Designing a minibinder against a tRNA methyltransferase

How can a small helical protein cover exposed hydrophobic side chains while also satisfying the charges and backbone groups around them? This is the problem posed by a site on tRNA (guanine(46)-N(7))-methyltransferase from Bacteroidota, where helices and loops mix oily and polar surfaces.

Target sequence: MELSTGFGLSERLVKPNCFLNDGAFDWLYPERIQRLSRRHWTPLGVAKASARFLANAPGKRILDIGSGVGKFCLVGGHYNPDALFFGVEQREELYDLAMDARNMTGKFNVDFIHGNFTHLDMDDYDNFYFYNAFFENLDHQDRIDHKIEYSQSLYVYYCKYLFKVLDAKPSGTRLVTFHSLGDEVPPAYHLVDCSVDTLLKMYIKK

Starting binder, 77 residues: MRDFIKDLLEQIKEAADESSNEEVKKIGKKFEKTANEYFEIDEKADKTGSDADEEEAMRLQFELRKIFKEFLKARKQ

This is the structural model for those sequences.
């Protein structure tokens, strides 16, 4: 009667099979968020390939810096159940949506942190995913000069911070960047794979 | 989308049938009723290409998401 995996113990697990395509995945989010997803989110294929690269051994702890609604982490955790995926996000609304999606899918090898990545202990993480989400605006229409200048200043600060963090990690550390200018990538990180459009880059620290 | 909702409906029906919680059973029936409406209009939208049918199918899939969250909440008690 009873199974060690929870089936038949007290309650049947109900898990949406939403990891097969972007449309099914987007169902995890409210209507407003679904309508925004095409322009701003990591495509499922990018998330899957990136996560496979970063989850290079069981027990790897992968940090998504600027995790948004959690798509990379949730997709990564689904396809790499022996690894741990963490997302840090400053914007409370996006963090809340990521936690809702985590709860809806039951991906308990995935977790999210509401906060600034500069407050994390980077010794807790082995490999890193960075979608150039510093100063990313969901509407993409922020053209006010002073706001742009403020965003650029914070971008430079965060890129320099991330550079120092990555530079301090041991040889063998893996990094994936998506839509990045590369300012955050120290010289010891060698490009080992790249998408055809060059937007997705995979590095290993030598 | 349709195959995704079909799979989820099957899981919800099985979980609700096994549950002793009447609220879980009630929400499971609500999900099933709404899913059946979705299957009808989505199939119709495929045949007609009608923008109105597509918008109604989309409205129903948003509603199914809300009902699913109710279902999960009820299971936690």
């Amino acid at each position: 009667m009873e199974l060690s995996t929870g089936f038949g113990l007290s309650e049947r697990l109900v898990k949406p099979n939403c990891f097969l395509n972007d449309g099914a995945f987007d169902w995890l989010y409210p209507e407003r968020i679904q309508r925004l997803s095409r322009r701003h989110w990591t495509p499922l294929g990018v998330a899957k390939a990136s996560a496979r690269f970063l989850a290079n051994a069981p027990g790897k702890r992968i940090l998504d810096i600027g995790s948004g609604v959690g798509k990379f982490c949730l997709v990564g955790g689904h396809y790499n159940p022996d690894a741990l995926f963490f997302g840090v996000e400053q914007r409370e609304e996006l963090y809340d949506l990521a936690m809702d999606a985590r709860n809806m899918t039951g991906k308990f090898n995935v977790d999210f942190i509401h906060g600034n990545f500069t407050h994390l202990d980077m010794d807790d993480y082995d490999n890193f995913y960075f979608y150039n989400a510093f100063f990313e605006n969901l509407d993409h229409q922020d053209r006010i000069d002073h706001k742009i200048e403020y965003s650029q200043s914070l971008y430079v600060y965060y890129c320099k911070y991330l550079f120092k963090v990555l530079d301090a990690k041991p040889s063998g550390t893996r990094l994936v960047t998506f839509h990045s200018l590369g300012d955050e990538v120290p010289p010891a990180y060698h490009l080992v794979d790249c998408s055809v459009d060059t937007l997705l880059k995979m590095y290993i620290k030598k | 989308m349709r195959d995704f909702i079909k799979d989820l409906l099957e899981q919800i029906k099985e979980a609700a049938d096994e549950s002793s919680n009447e609220e879980v059973k009630k929400i499971g029936k609500k999900f099933e009723k709404t899913a059946n409406e979705y299957f009808e209009i989505d199939e119709k939208a495929d045949k007609t290409g009608s923008d109105a049918d597509e918008e109604e199918a989309m409205r129903l899939q948003f509603e199914l998401r809300k009902i699913f969250k109710e279902f999960l909440k009820a299971r936690k008690q």

All structures here are computed, and whether binding rises or falls is likewise a prediction that no measurement has confirmed. Each step edits the current lead, the best binder so far, and its edits are kept only if they improve on it.

1. What follows from p.Phe4Tyr, p.Glu18Gln and p.Phe62Tyr? In binder helix 1, Phe4 lies against target Pro16, Asn17, Cys18, Ala24 and Trp27, and Glu18 pairs with target Arg12. In helix 3, Phe62 meets target Glu31 and Gln34. Prediction: The edits greatly diminish binding. Tyr4 keeps the same neighbours and Tyr62 meets target Pro30 and Glu31, but Gln18 forms no salt bridge, and binder Arg65 loses its hydrogen bond to the target's Trp27 backbone. These polar losses may contribute.

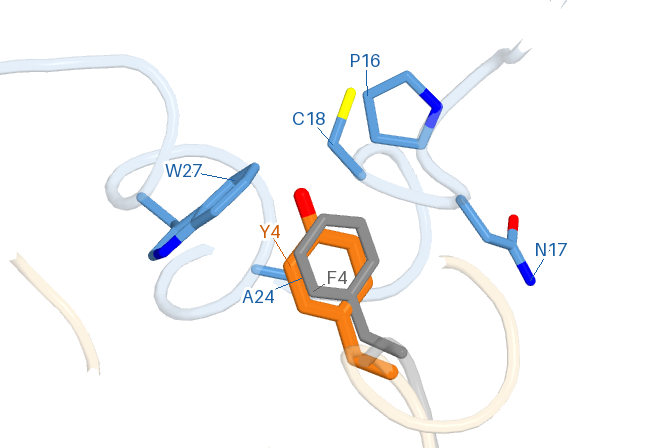
The p.Phe4Tyr edit, with the old side chain gray, the new one orange, and target Pro16, Asn17, Cys18, Ala24 and Trp27 blue. Throughout, dashed lines are the polar contacts of just the one model drawn; the discussion ignores those that don't recur across predictions.

2. How do p.Phe4Met, p.Phe62Arg and p.Leu64Trp fare? They replace the same phenylalanines, along with a helix 3 leucine that grazes target Trp27. Prediction: Binding is sharply diminished. Arg62 forms a salt bridge with target Glu31 and Trp64 rests on Trp27, but Met4 misses target Pro16, and binder Arg65 loses its bond to the target's Tyr29 backbone. Flexible methionine may fill this patch less well than a flat ring.

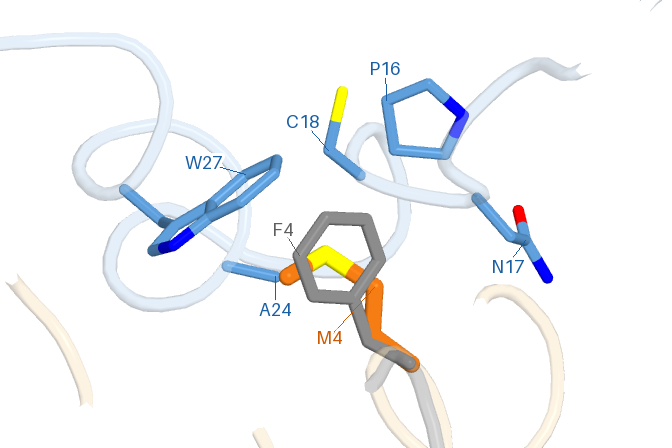
The p.Phe4Met edit beside target Pro16, Asn17, Cys18, Ala24 and Trp27.

3. What about p.Phe4Ala, p.Gln11Asp and p.Arg65Gly? Along helix 1 from Phe4, Gln11 hydrogen-bonds to the target's Lys15 backbone. In helix 3, Arg65 lies along target Trp27 to Pro30, bonding to the backbone of Trp27, Leu28 and Tyr29. Prediction: Together they diminish binding. The binder shifts: Ala4 makes a backbone hydrogen bond to target Asn21, Asp11 meets target Lys15 and Pro16, and the salt bridges to target Arg12 disappear. Removing large side chains probably loosens the original seating.

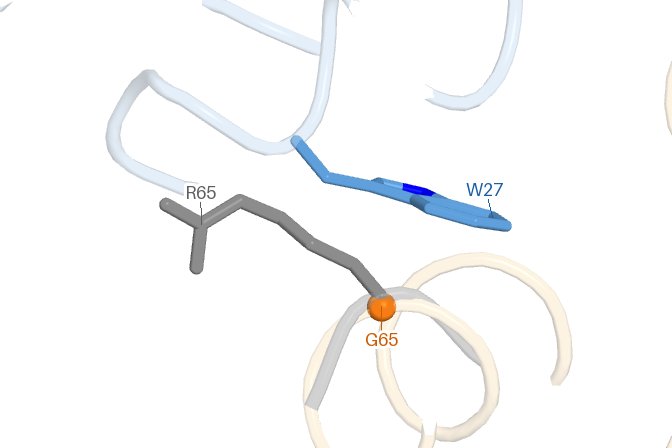
The p.Arg65Gly edit near target Trp27, with the old binder laid onto the new pose.

4. What happens when p.Phe4Tyr, in the patch by target Pro16 and Trp27, accompanies p.Arg75Val? Near the end of helix 3, Arg75 forms a salt bridge with target Glu11 and bonds to the Arg12 backbone. Prediction: This pair greatly diminishes binding. Tyr4 retains its neighbours, Val75 makes no lasting contact, and binder Glu14 lets go of target Arg12. Valine is probably too short and nonpolar to hold this loop.

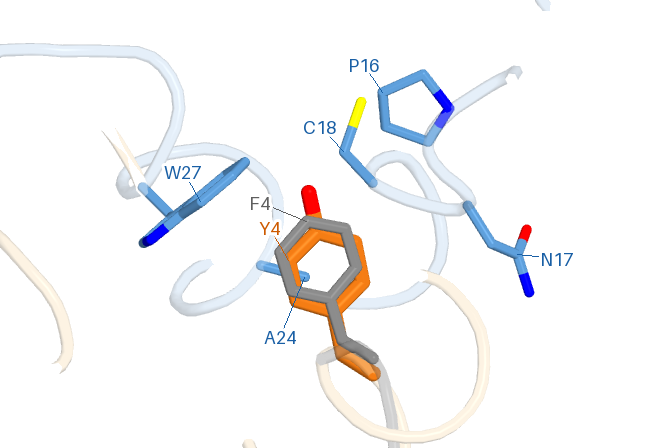
The p.Phe4Tyr edit among target Pro16, Asn17, Cys18, Ala24 and Trp27.

5. What do p.Ile12Tyr and p.Arg65Phe do? Ile12 in helix 1 only brushes target Val14, while Arg65 bonds to the target backbone from Trp27 to Tyr29. Prediction: They diminish binding severely. The variant cannot be placed reliably on the target, so its contacts are unknown. Phenylalanine's side chain cannot donate arginine's hydrogen bonds, which is one possible cause.

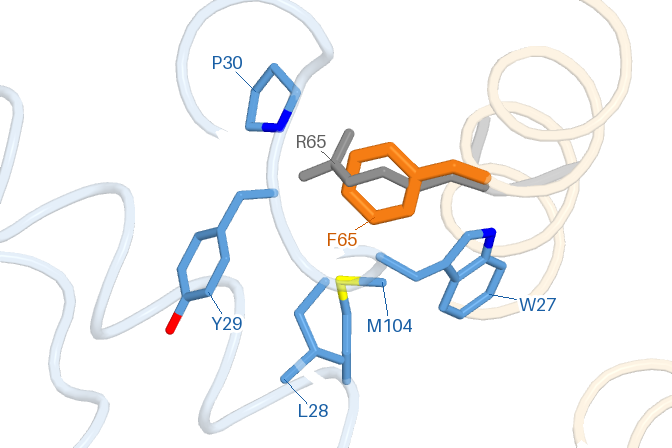
The p.Arg65Phe edit near target Trp27 to Pro30 and Met104, with the variant laid onto the earlier pose.

6. How does p.Ile12Tyr, near target Val14, combine with p.Leu72Phe? Leu72 in helix 3 leans on target Met104. Prediction: Binding is greatly diminished. Tyr12 reaches Val14, Phe72 covers target Asn103 as well as Met104, and binder Arg75 loses its salt bridge. The larger rings may fit awkwardly, though the contacts do not clearly explain so large a drop.

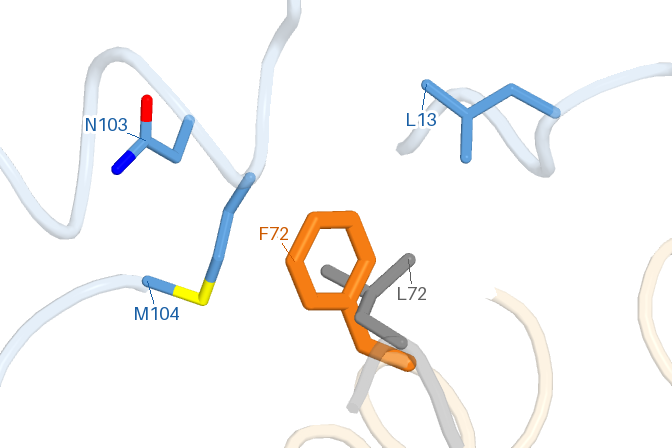
The p.Leu72Phe edit beside target Leu13, Asn103 and Met104.

7. What comes of p.Arg65Tyr and p.Lys69Trp? Arg65 follows the target backbone from Trp27, and Lys69, a helical turn away, pairs with target Asp100 and touches Met104. Prediction: The edits strongly diminish binding. Tyr65 hydrogen-bonds to target Gln34 and the Tyr29 and Glu31 backbone, while Trp69 bonds to the Trp27 backbone and meets Leu28 and Met104. These contacts apparently cannot replace the original bonds and the Asp100 salt bridge.

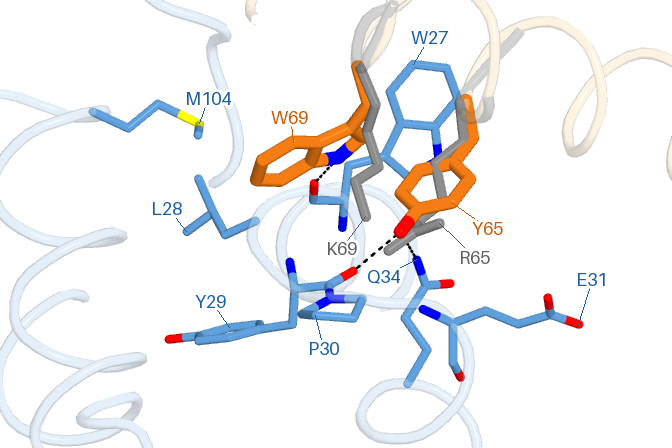
The p.Arg65Tyr and p.Lys69Trp edits near target Trp27 to Glu31, Gln34 and Met104, with the old binder laid onto the new pose.

8. Where do p.Phe4Met, p.Gln11Phe and p.Met58Glu take the design? Phe4 fills the patch around target Cys18, Gln11 bonds to target Lys15, and Met58 in helix 3 skims target Arg35. Prediction: They diminish binding. Glu58 gains a salt bridge with Arg35, but Met4 loses target Cys18 and Ala24, and Phe11 trades the backbone bond for contact with target Val14. The losses seem to outweigh the new charge pair.

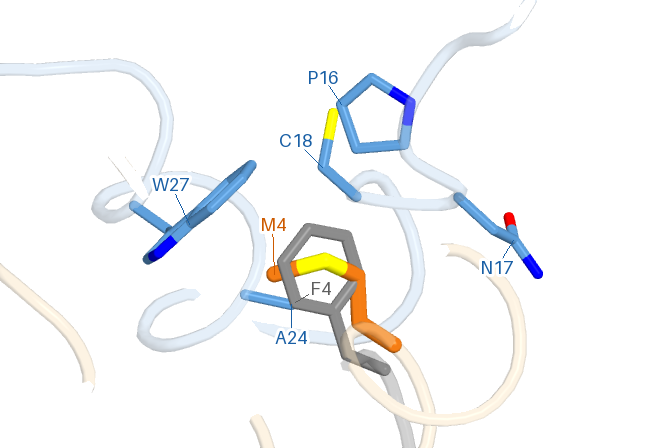
The p.Phe4Met edit with target Pro16, Asn17, Cys18, Ala24 and Trp27.

9. What is the effect of p.Ile5Met and p.Arg75Gln? Ile5 in helix 1 scarcely reaches target Trp27, while Arg75 engages target Glu11 and the Arg12 backbone. Prediction: The pair boosts binding, and this variant becomes the current lead. Met5 settles against Trp27, and Gln75 gives up the salt bridge but still touches Glu11 and bonds to Arg12. Binder Gln11, Ala15 and Ser19 gain contacts with target Val14, Arg12 and Glu11, respectively. Fuller coverage of the tryptophan and the loop may explain the gain, though neither edit is tested alone.

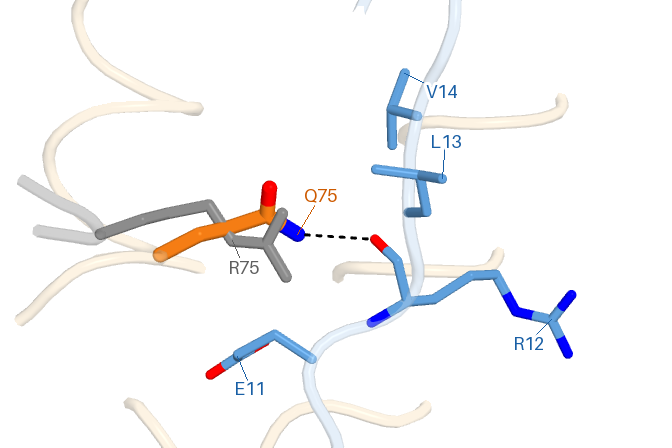
The p.Arg75Gln edit beside target Glu11, Arg12, Leu13 and Val14.

10. How does the current lead respond to p.Met1Tyr and p.Gln11Leu? Met1, at the binder's tip, touches target Trp27, and Gln11 contacts target Val14 and Lys15. Prediction: Binding is sharply diminished. Tyr1 hydrogen-bonds to Trp27, but Leu11 hardly reaches the loop, and other contacts with target Glu11 and Arg12 disappear. Losing glutamine's amide plausibly loosens the hold on this stretch.

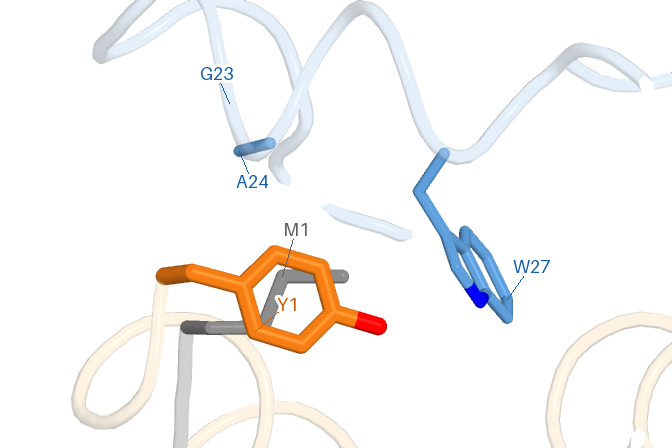
The p.Met1Tyr edit near target Gly23, Ala24 and Trp27.

11. What results from p.Phe68Tyr and p.Lys69Asp? Phe68 in helix 3 nestles among target Val14, Pro16, Trp27 and Met104, and Lys69 pairs with target Asp100. Prediction: These edits diminish binding. Tyr68 keeps only Pro16 and Trp27, and Asp69 finds no stable partner. Reversing the charge near Asp100 is a likely cost, although the added hydroxyl may also matter.

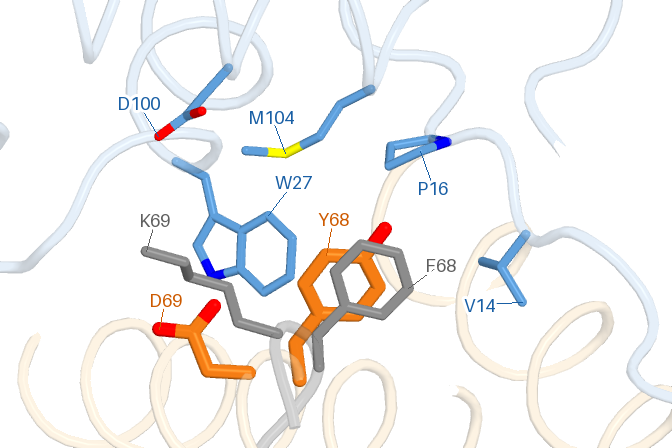
The p.Phe68Tyr and p.Lys69Asp edits with target Val14, Pro16, Trp27, Asp100 and Met104.

12. What about p.Gln11Glu with p.Glu54Tyr? Gln11 bonds to the target's Lys15 backbone, whereas Glu54 in helix 3 has no persistent target contact. Prediction: Binding is diminished. The binder's new Glu11 pairs with target Arg12 and leaves Val14 and Lys15, while Tyr54 stays unengaged. A carboxylate cannot donate a hydrogen bond as an amide can, which may be why it suits this loop less well.

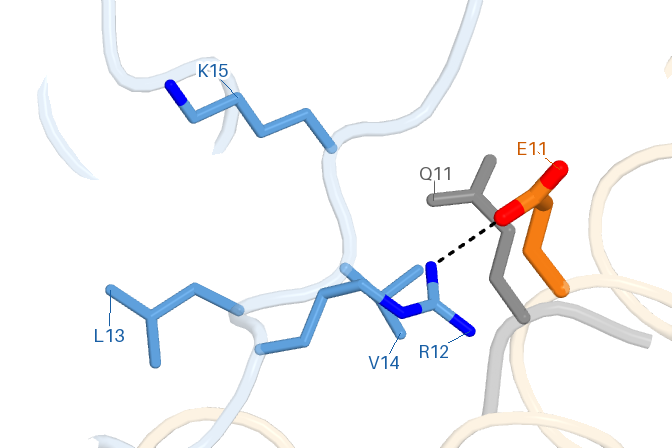
The p.Gln11Glu edit beside target Arg12, Leu13, Val14 and Lys15.

13. How do p.Gln11Met, p.Glu14Trp and p.Leu64Val play out? Gln11 holds target Val14 and Lys15, while in the current lead Glu14 and Leu64 only graze target Arg12 and Trp27, respectively. Prediction: They greatly diminish binding. None of the new side chains makes substantial contact, and binder Glu18 loses its salt bridge to Arg12. A looser grip on the loop is again a reasonable explanation.

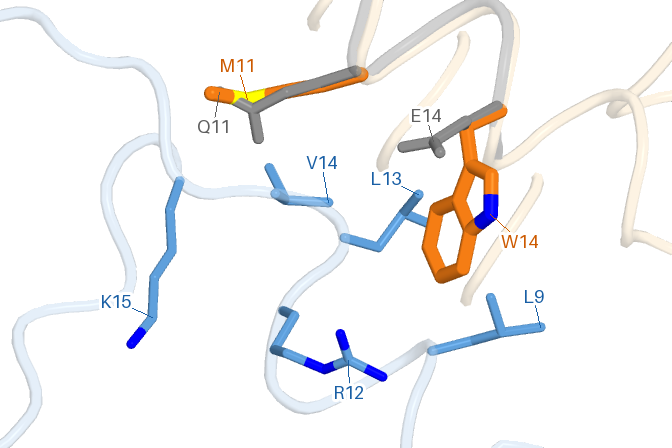
The p.Gln11Met and p.Glu14Trp edits near target Leu9 and Arg12 to Lys15.

14. What do p.Met58Tyr and p.Gln61Phe bring to helix 3? Met58 lightly touches target Gln34, and Gln61 makes a backbone hydrogen bond to target Trp27. Prediction: Binding is strongly diminished. Tyr58 meets target Glu31, and Phe61 keeps the bond while pressing against Trp27. These added contacts do not explain the result.

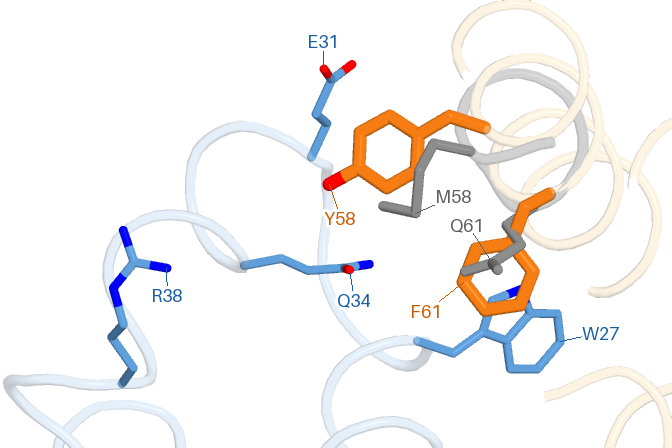
The p.Gln61Phe and p.Met58Tyr edits with target Trp27, Glu31, Gln34 and Arg38.

15. What follows from p.Gln61Leu, p.Phe62Asn and p.Lys76Arg? Gln61 bonds through its backbone to target Trp27, Phe62 rests on target Glu31 and Gln34, and Lys76, at the end of helix 3, has no lasting partner. Prediction: The edits boost binding, and all three join the current lead. Leu61 keeps the bond and lies against Trp27, Asn62 and Arg76 only skim the target, and binder Met58 reaches Glu31. Leucine may fit beside the tryptophan more comfortably than the bulkier phenylalanine of step 14, but its contribution is not isolated.

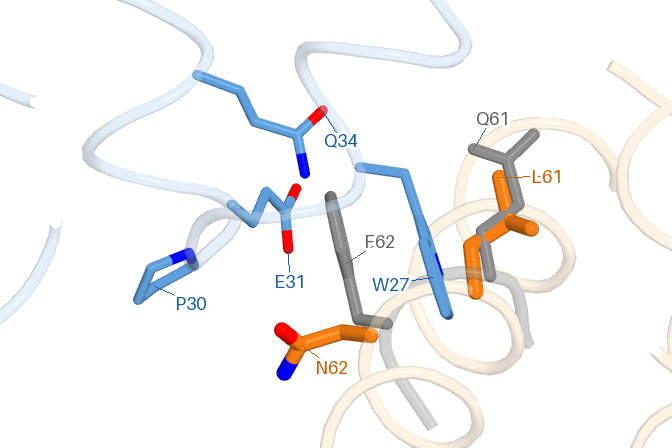
The p.Phe62Asn and p.Gln61Leu edits beside target Trp27, Pro30, Glu31 and Gln34.

16. How do p.Phe4Pro, p.Asn62His and p.Phe68Tyr fare? Both phenylalanines cover target Pro16 and Trp27, while Asn62 brushes target Pro30 and Glu31. Prediction: They diminish binding greatly. His62 meets Glu31, and Tyr68 keeps its neighbours and bonds to the target's Met104 backbone, but Pro4 makes almost no contact. The vacated patch is a likely cause, and proline may also disturb helix 1.

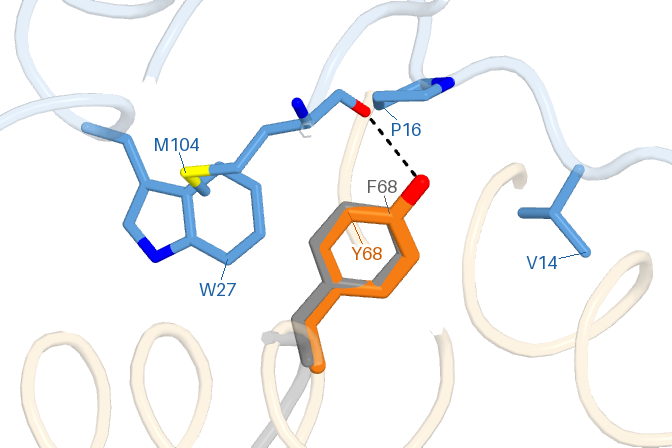
The p.Phe68Tyr edit among target Val14, Pro16, Trp27 and Met104.

17. What happens with p.Phe71Val and p.Leu72Phe? In helix 3, Phe71 just reaches target Val14, and Leu72 sits on target Met104. Prediction: Binding is diminished. Val71 remains marginal and Phe72 adds target Asn103, while binder Gln75 moves from target Glu11 toward Leu13 and Val14. As in step 6, a ring at position 72 may unsettle this end of the helix.

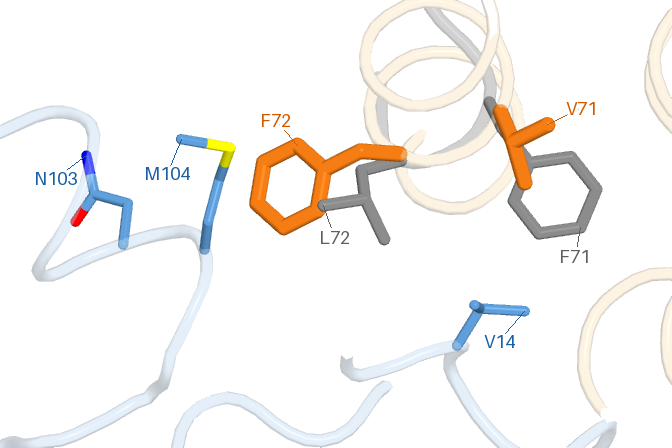
The p.Leu72Phe and p.Phe71Val edits near target Val14, Asn103 and Met104.

18. What comes of p.Lys26Arg, p.Glu55Arg and p.Met58Gln? Lys26 in helix 2 and Glu55 in helix 3 lack stable target contacts, and Met58 touches target Glu31. Prediction: Binding is essentially unchanged, so the current lead stays. Neither arginine engages the target, and Gln58 still touches Glu31, which probably leaves the interface much as it was.

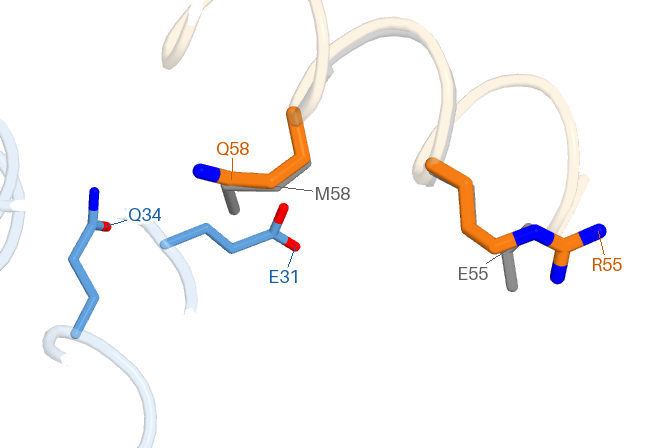
The p.Met58Gln and p.Glu55Arg edits with target Glu31 and Gln34.

The best design overall comes from step 15. It carries p.Ile5Met, p.Gln61Leu, p.Phe62Asn, p.Arg75Gln and p.Lys76Arg, a combination that is predicted to boost binding greatly over the start.

Final binder: MRDFMKDLLEQIKEAADESSNEEVKKIGKKFEKTANEYFEIDEKADKTGSDADEEEAMRLLNELRKIFKEFLKAQRQ

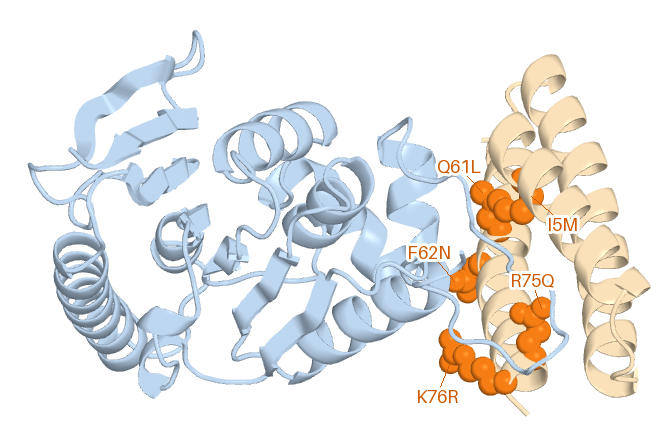
The final complex, with the target pale blue, the binder pale orange, and side chains that differ from the start as orange spheres.

What does this target want from a binder? Because every step combines edits, preferences at single positions are inferences. The predictions favor a hydrophobic cover over target Trp27 and the nearby Pro16 and Met104, with phenylalanine at binder positions 4 and 68, supported by the nonaromatic Met1, Met5, Leu8, Leu61 and Leu72.

Around that cover, they favor polar side chains that reach the target's backbone: binder Gln11 to target Lys15, Arg65 to target Leu28, and Gln75 to target Arg12. Complementary charges complete the modelled interface, with binder Glu14 and Glu18 facing target Arg12 and binder Lys69 facing target Asp100. A ring at position 62 and a charge at position 75 appear dispensable.

The predictions argue against shrinking Phe4, adding a hydroxyl to either central phenylalanine, replacing Gln11 or Arg65, and removing the positive charge at position 69. They also discourage adding aromatic bulk around the rim, where new contacts repeatedly accompany weaker predicted binding.